# Fitting a minibinder to a putative nickel-responsive regulator

How does a small protein grip a row of beta strands? The site on this target, a putative nickel-responsive regulator, mixes oily side chains with threonine, histidine and glutamate, so a binder has to cover nonpolar surface without stranding polar groups away from water.

Target sequence: MTVERVGVSFEPDLLSKFDELIKKKGYENRSEAIRDLVRKYLIENEIEEEGKVIGTITIIYDHEVSNVTDKLLHIQHHHYTEIFSTTHVHVNEHRCLEVIIVRGEAKNVRRLADNIKAIKGVKHGELVLTKTSI

Starting minibinder, 89 residues: SNRLLMTVTIDLKDGTKAIIIVTKDDDGDVNVRIEHGDKVEDYVFTLAEAQSLSFLGRIMALALKLSDSPPKKVRVEILDKEDLFAPFQ

The two are predicted to dock like this:
Amino acid sequence: MTVERVGVSFEPDLLSKFDELIKKKGYENRSEAIRDLVRKYLIENEIEEEGKVIGTITIIYDHEVSNVTDKLLHIQHHHYTEIFSTTHVHVNEHRCLEVIIVRGEAKNVRRLADNIKAIKGVKHGELVLTKTSI
Amino acid sequence: SNRLLMTVTIDLKDGTKAIIIVTKDDDGDVNVRIEHGDKVEDYVFTLAEAQSLSFLGRIMALALKLSDSPPKKVRVEILDKEDLFAPFQ
Repeated sequence: MTVERVGVSFEPDLLSKFDELIKKKGYENRSEAIRDLVRKYLIENEIEEEGKVIGTITIIYDHEVSNVTDKLLHIQHHHYTEIFSTTHVHVNEHRCLEVIIVRGEAKNVRRLADNIKAIKGVKHGELVLTKTSI
Repeated sequence: SNRLLMTVTIDLKDGTKAIIIVTKDDDGDVNVRIEHGDKVEDYVFTLAEAQSLSFLGRIMALALKLSDSPPKKVRVEILDKEDLFAPFQ
């Protein structure tokens, strides 16, 4: 088995927490654990390297938070090439659910989802992707 | 007897529709039926899985995967907000 050696730096507290966790999980050493994390990360991001995806961004937001609705409209207006459809549902007097159907390059779709989740007033947000040629 | 919780209708650009029917059975499980033309797929979720924020996105992704056309419009009709949205109330 041929390996390449790489040096990495961690904050001391972060490294201590990492070492404790990987010991609990039964790893023999850091290299073994890091290789597994890298493999998992590469698998999770394979869609990004292979182009177009379709999916949904589901959010719950407090519509009483100042400007949240205007910010959601602004993002949708600036990302009209990625957004196919939106569906709005009232959950209760204070909270709305919105499902946003998206398509595009995975990197752009992930960035859009991150931007929407970062809006003040958005309480929860999830992105679900599938690989597609559509 | 199954209790209807939600329906999702996806109008597709080719003029067809994909329909998602979400029901709760007597055991408390959530049954999802996805229909497009002659194609039918059935899935079973626990209530906890159906209460996840990703649930709606997952069942819609399954419906879009079953369909051969891009979506044009999505309609969601929710008949039981208490069961599906309890964690978000």

Every structure and binding change here comes from computation, not experiment. Each design is compared with the reference, the best design so far, and residues belong to the binder unless assigned to the target.

## 1. L64A/F85S

Leu64, in helix 2, rests on the target's Ile54, and loop residue Phe85 on its Val91 and Leu97. Does L64A/F85S compromise binding relative to the starting design?

Prediction: Yes, severely.

No reliable bound arrangement emerges. Both substitutions remove hydrophobic bulk, a likely cause, though their shares cannot be separated.

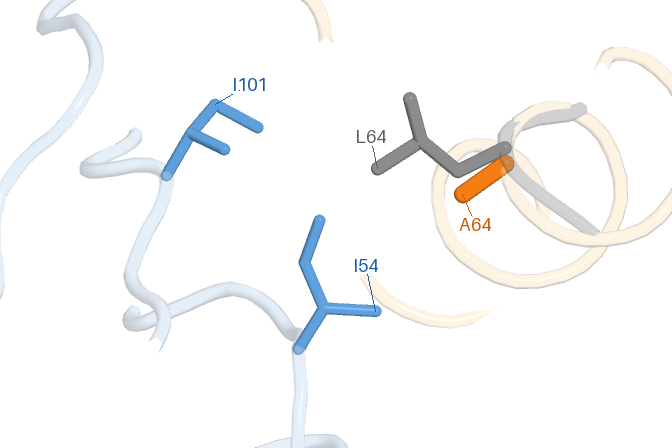
L64A beside target Ile54 and Ile101, with the old side chain gray, the new one orange and target residues blue. Only one of the repeated predictions is pictured each time, with dashes for its possible hydrogen bonds; the text counts only contacts that most of the models share.

## 2. S54I/F88L

Ser54, in helix 2, meets the target's Glu126. Loop residue Phe88 contacts target Ile60 and His124 and makes a backbone hydrogen bond to target Arg95. What is the call on S54I/F88L: keep, cut or indifferent?

Prediction: Indifferent. Binding is flat, and the reference stands.

Ile54 still meets target Glu126, while Leu88 only grazes its neighbors. Elsewhere some packing is lost, but Asp29 gains a salt bridge to target Lys24 and Val44 a backbone hydrogen bond to target Lys25, perhaps compensating.

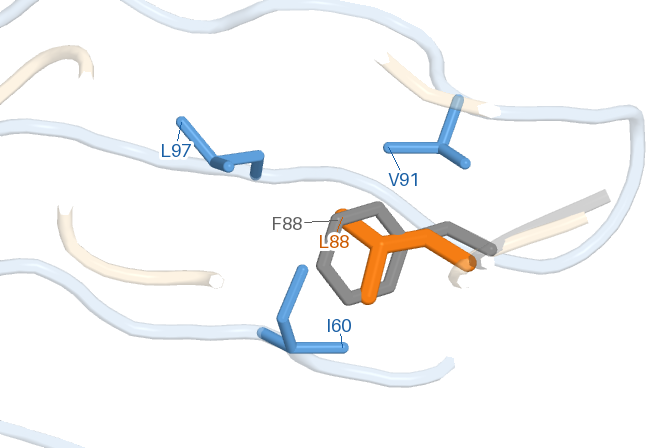
F88L near target Ile60, Val91 and Leu97.

## 3. G57Y/S69F

Gly57, in helix 2, skims the target's Thr56, Thr58 and Val128, and loop residue Ser69 brushes its Ile134. Which way does affinity move with G57Y/S69F?

Prediction: Sharply downward.

The complex cannot be modelled with confidence. Glycine lets a helix approach a sheet closely, so tyrosine may not fit, although Phe69 could contribute.

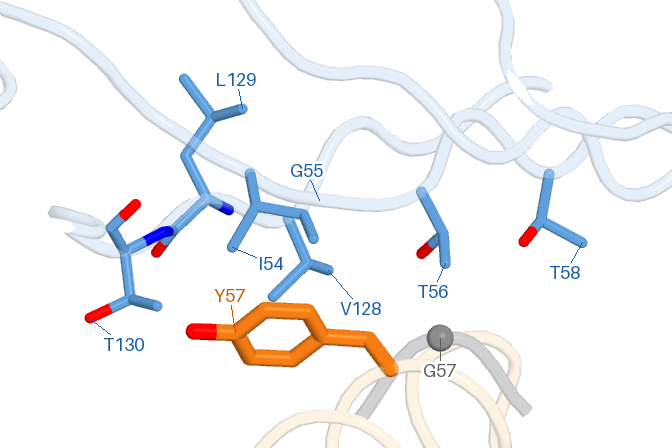
G57Y among target residues including Thr56, Thr58 and Val128.

## 4. G57K

Here Gly57 changes alone, opposite the same target threonines and valine. Does G57K impair binding?

Prediction: Yes, badly.

Again there is no dependable placement. Even flexible lysine is rejected, which suggests too little room, possibly compounded by burying a charge.

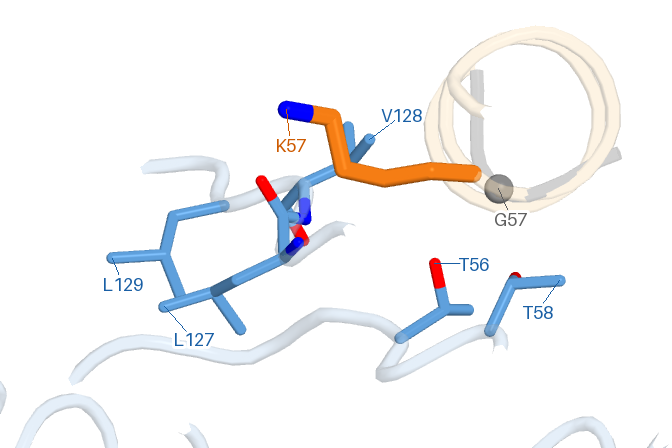
G57K with target Thr56, Thr58 and Val128 nearby.

## 5. G57F/F88H

Gly57 lies close to the target's strands, and Phe88 leans on its Ile60 and His124. Does G57F/F88H compromise binding relative to the reference?

Prediction: Yes, by a wide margin.

The bound structure is too uncertain to read. Crowding at position 57 would fit the lysine result, but the more polar His88 may also cost something.

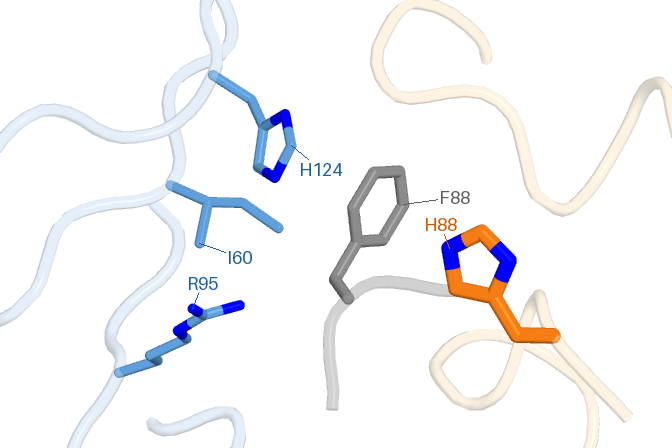
F88H beside target Ile60, Arg95 and His124.

## 6. D68E

Asp68 sits in a loop, without lasting contact with the target. Is D68E one to keep, cut or shrug at?

Prediction: Keep. Binding improves, and this becomes the reference.

Glu68 carries the same charge one carbon farther, just reaching the target's Ser133 and Ile134, while Arg58 leaves target Val128. These contacts do not clearly explain the gain.

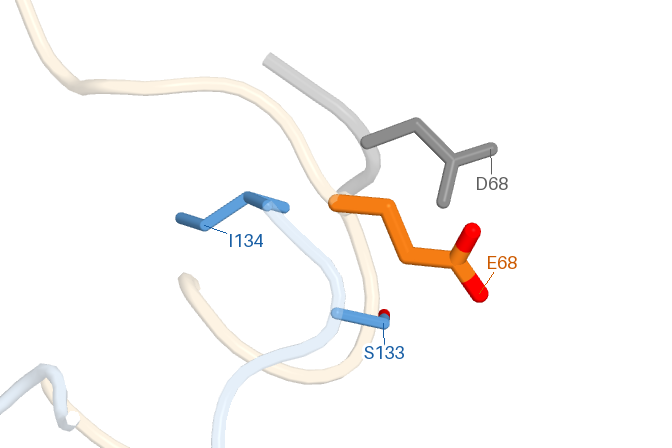
D68E near target Ser133 and Ile134.

## 7. F85E/F88I

Phe85 now covers the target's Val89 and Leu97, while Phe88 holds its Ile60 and Arg95. Where does affinity go with F85E/F88I?

Prediction: Far downward.

No convincing complex forms. Another aliphatic residue at position 88 is tolerated in design 2, so suspicion falls on placing charged Glu85 against an oily patch, though that substitution is not tested alone.

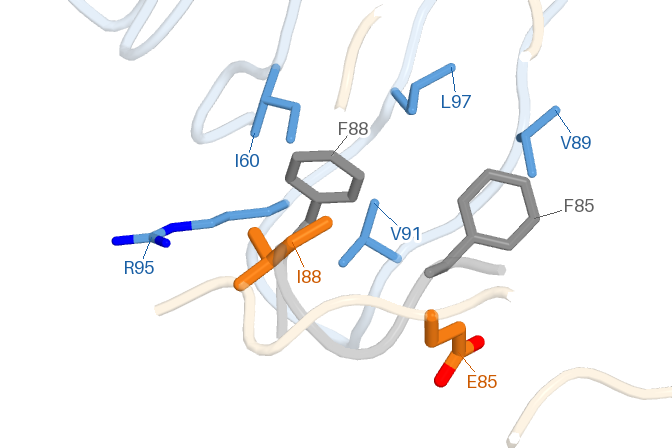
F85E and F88I with target Ile60, Val89, Val91, Arg95 and Leu97.

## 8. S54A/K65A

In the reference, Ser54 hydrogen-bonds to the target's Glu126, and Lys65, also in helix 2, grazes its Thr130 and Lys131. Does S54A/K65A impair binding?

Prediction: No, it stays about the same, and the reference is unchanged.

Ala54 loses the hydrogen bond but keeps contact, and Ala65 brushes target Thr130. The Asp29 and Val44 interactions of design 2 reappear and Arg58 regains target Val128, so the lost bond may be minor or offset.

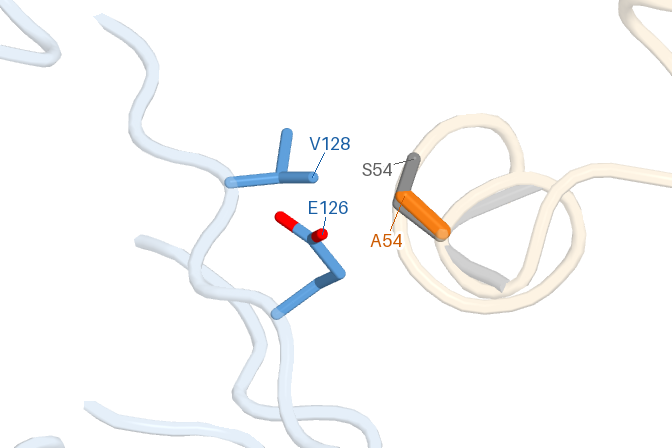
S54A beside target Glu126 and Val128.

## 9. A48T/I78V

Ala48, in helix 1, has no consistent target partner, while Ile78, in strand 5, presses on target Val89. Does A48T/I78V compromise binding?

Prediction: No, it matches the reference, which stays.

Thr48 remains unengaged, and the shorter Val78 only just reaches target Val89. Phe85 picks up target Val91, possibly balancing that loss.

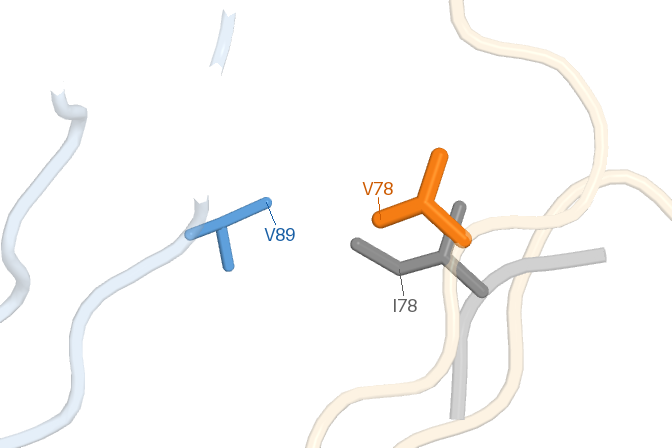
I78V next to target Val89.

## 10. S54M/G57W

Ser54 hydrogen-bonds to target Glu126, and Gly57 has a backbone hydrogen bond to target Thr56. Keep, cut or indifferent for S54M/G57W?

Prediction: Cut. Binding is much worse.

The binder finds no trustworthy position. Since position 54 tolerates other changes and every replacement of Gly57 accompanies a steep loss, bulky tryptophan is the likelier cause.

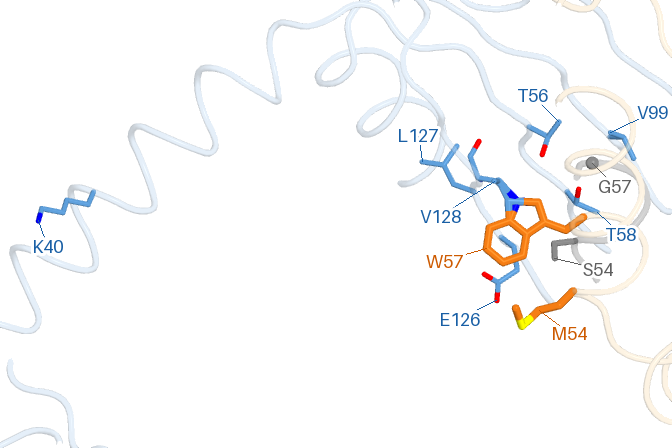
S54M and G57W amid target residues including Thr56, Thr58, Glu126 and Val128.

## 11. L53G/A61L

Loop residue Leu53 nestles among the target's Thr58, Ile60, His124, Gly125 and Glu126. Ala61, in helix 2, lightly meets target Thr56, Val128 and Thr130. Which direction does affinity take with L53G/A61L?

Prediction: Upward. Both substitutions enter the reference.

Leu61 spreads across the target's Ile54, Gly55, Thr56 and Val128, while Gly53 keeps only faint contacts. Arg58 regains target Val128, but Leu64 loses target Ile54 and Phe85 loses target Leu97. Filling space at position 61 plausibly outweighs these losses, though neither substitution is isolated.

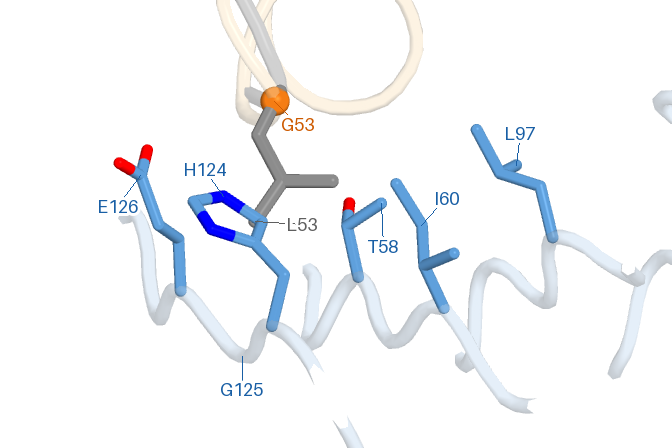
L53G near target Thr58, Ile60, His124 and Glu126.

## 12. K81E

Loop residue Lys81 hydrogen-bonds to the backbone of the target's His90. Does K81E impair binding?

Prediction: Yes, binding weakens.

Glu81 merely skims target His90 and Val91. A carboxylate cannot donate a hydrogen bond as lysine does, which probably explains the decline.

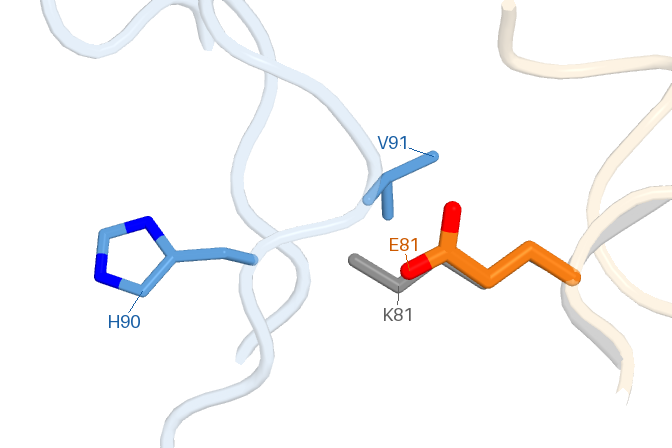
K81E beside target His90 and Val91.

## 13. S69E

Ser69 makes only glancing contact with the target's Ile134. Does S69E compromise binding relative to the reference?

Prediction: No, the two are about level, and serine stays.

Glu69 has the same marginal contact, so its charge can presumably remain in water.

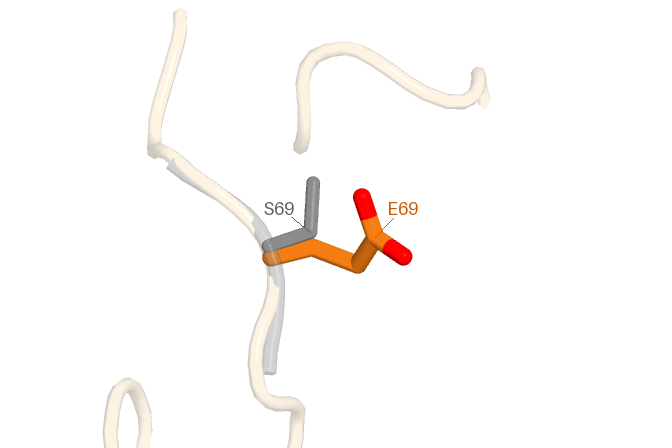
S69E, with no target residue near enough to draw.

## 14. G53L/S69I

Gly53 hardly engages the target's Thr58, His124 and Glu126, and Ser69 still brushes its Ile134. What is the verdict on G53L/S69I: keep, cut or indifferent?

Prediction: Keep. Binding improves greatly, giving a new reference.

Leu53 recovers its original contacts, now alongside Leu61, while Ile69 remains peripheral. Pro70 gains target Ile134 and Phe85 regains target Leu97, though Gly57 loses its backbone hydrogen bond. Refilling position 53 seems the main reason, but Ile69 may contribute.

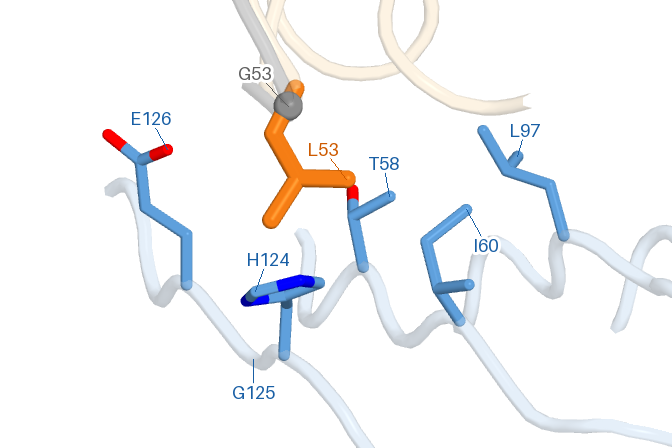
G53L among target Thr58, Ile60, His124, Gly125 and Glu126.

## 15. T9I

Thr9, in strand 1, makes no sustained contact with the target. Which way does affinity shift with T9I?

Prediction: It stays put, as does the reference.

Ile9 is likewise outside the interface, and both beta-branched residues suit a strand, so probably little changes.

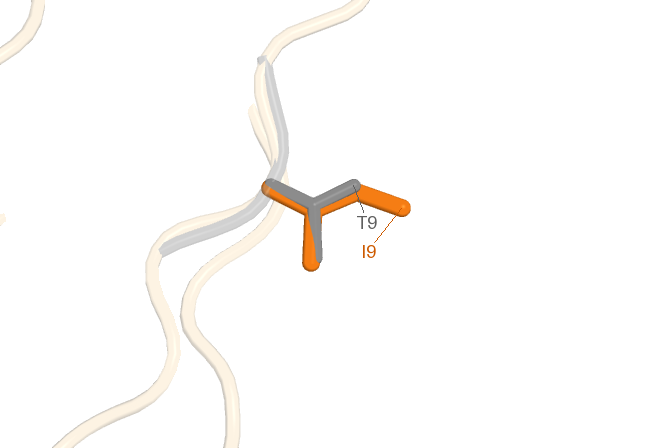
T9I, with no target residue within drawing range.

## 16. L53I

Leu53 occupies the patch formed by the target's Thr58, Ile60 and His124 through Glu126. Does L53I impair binding?

Prediction: No, binding is essentially unchanged, and leucine remains.

Ile53 reaches the same residues, suggesting that nonpolar volume matters more here than branching.

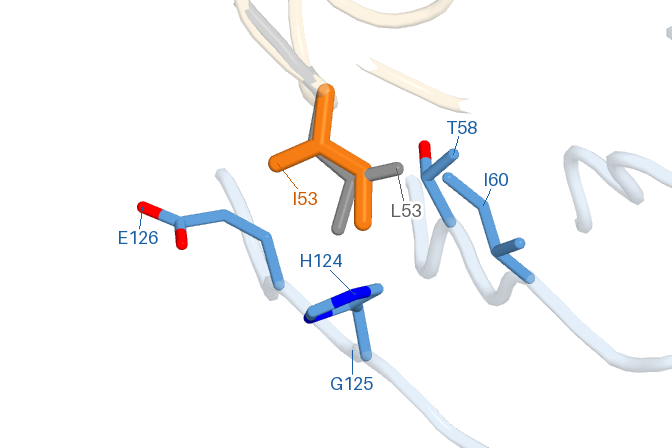
L53I with target Thr58, Ile60, His124, Gly125 and Glu126.

## 17. E68W/I78W

Glu68 grazes the target's Ile134, and Ile78 rests on its Val89. Does E68W/I78W compromise binding?

Prediction: No, it roughly equals the reference and is not carried forward.

Trp68 settles against target Ile54, Phe84 and Arg103, and Trp78 retains target Val89. However, Pro70 loses target Ile134 and Val76 loses target Thr87, so gains and losses may cancel.

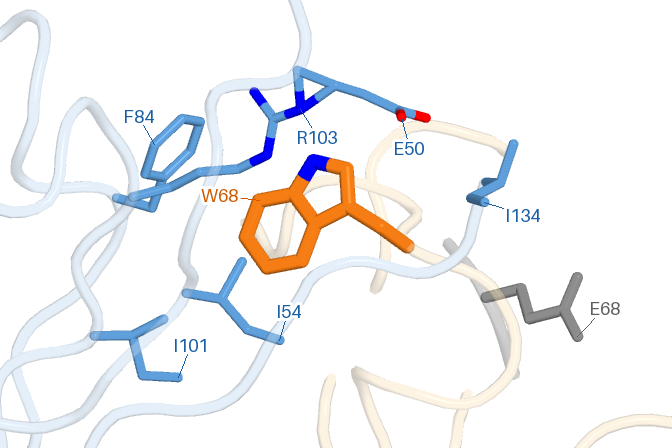
E68W near target residues including Ile54, Phe84, Arg103 and Ile134.

## What this target wants

Design 14 is the best overall. It differs from the start by A61L/D68E/S69I and is predicted to bind far better, with a confidently modelled interface.

Final sequence: SNRLLMTVTIDLKDGTKAIIIVTKDDDGDVNVRIEHGDKVEDYVFTLAEAQSLSFLGRIMLLALKLSEIPPKKVRVEILDKEDLFAPFQ

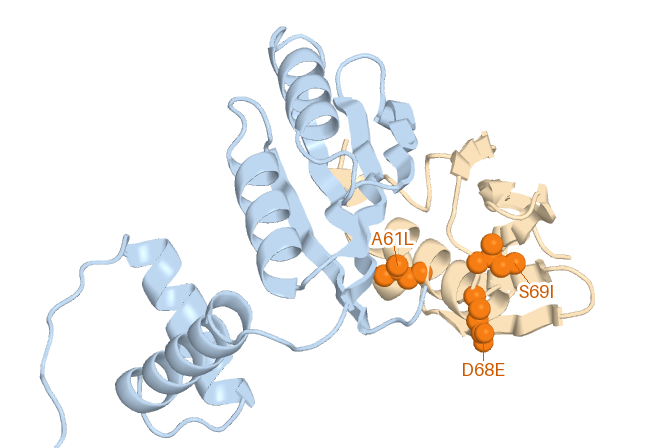
The final complex, with the target pale blue, the binder pale orange and side chains that differ from the start as orange spheres.

The predictions favor a close hydrophobic fit across the target's strands. That means leucine or isoleucine at binder position 53, and leucine at 61 against target Ile54 and Val128. Leu56, Met60, Leu64 and Pro71 cover the area around target Val99 and Ile101, while Val76, Ile78, Phe85 and Phe88 extend the nonpolar surface. At position 81, the predictions prefer lysine, which can donate a hydrogen bond to the backbone of target His90.

Glutamate is favored over aspartate at position 68, for unclear reasons. Positions 9, 48, 54, 65, 69 and 78 appear more forgiving, and extra contact does not always raise predicted affinity.

The changes to avoid are a large side chain in place of Gly57, an acidic residue at 81 and, judging only from paired substitutions, a polar replacement for Phe85.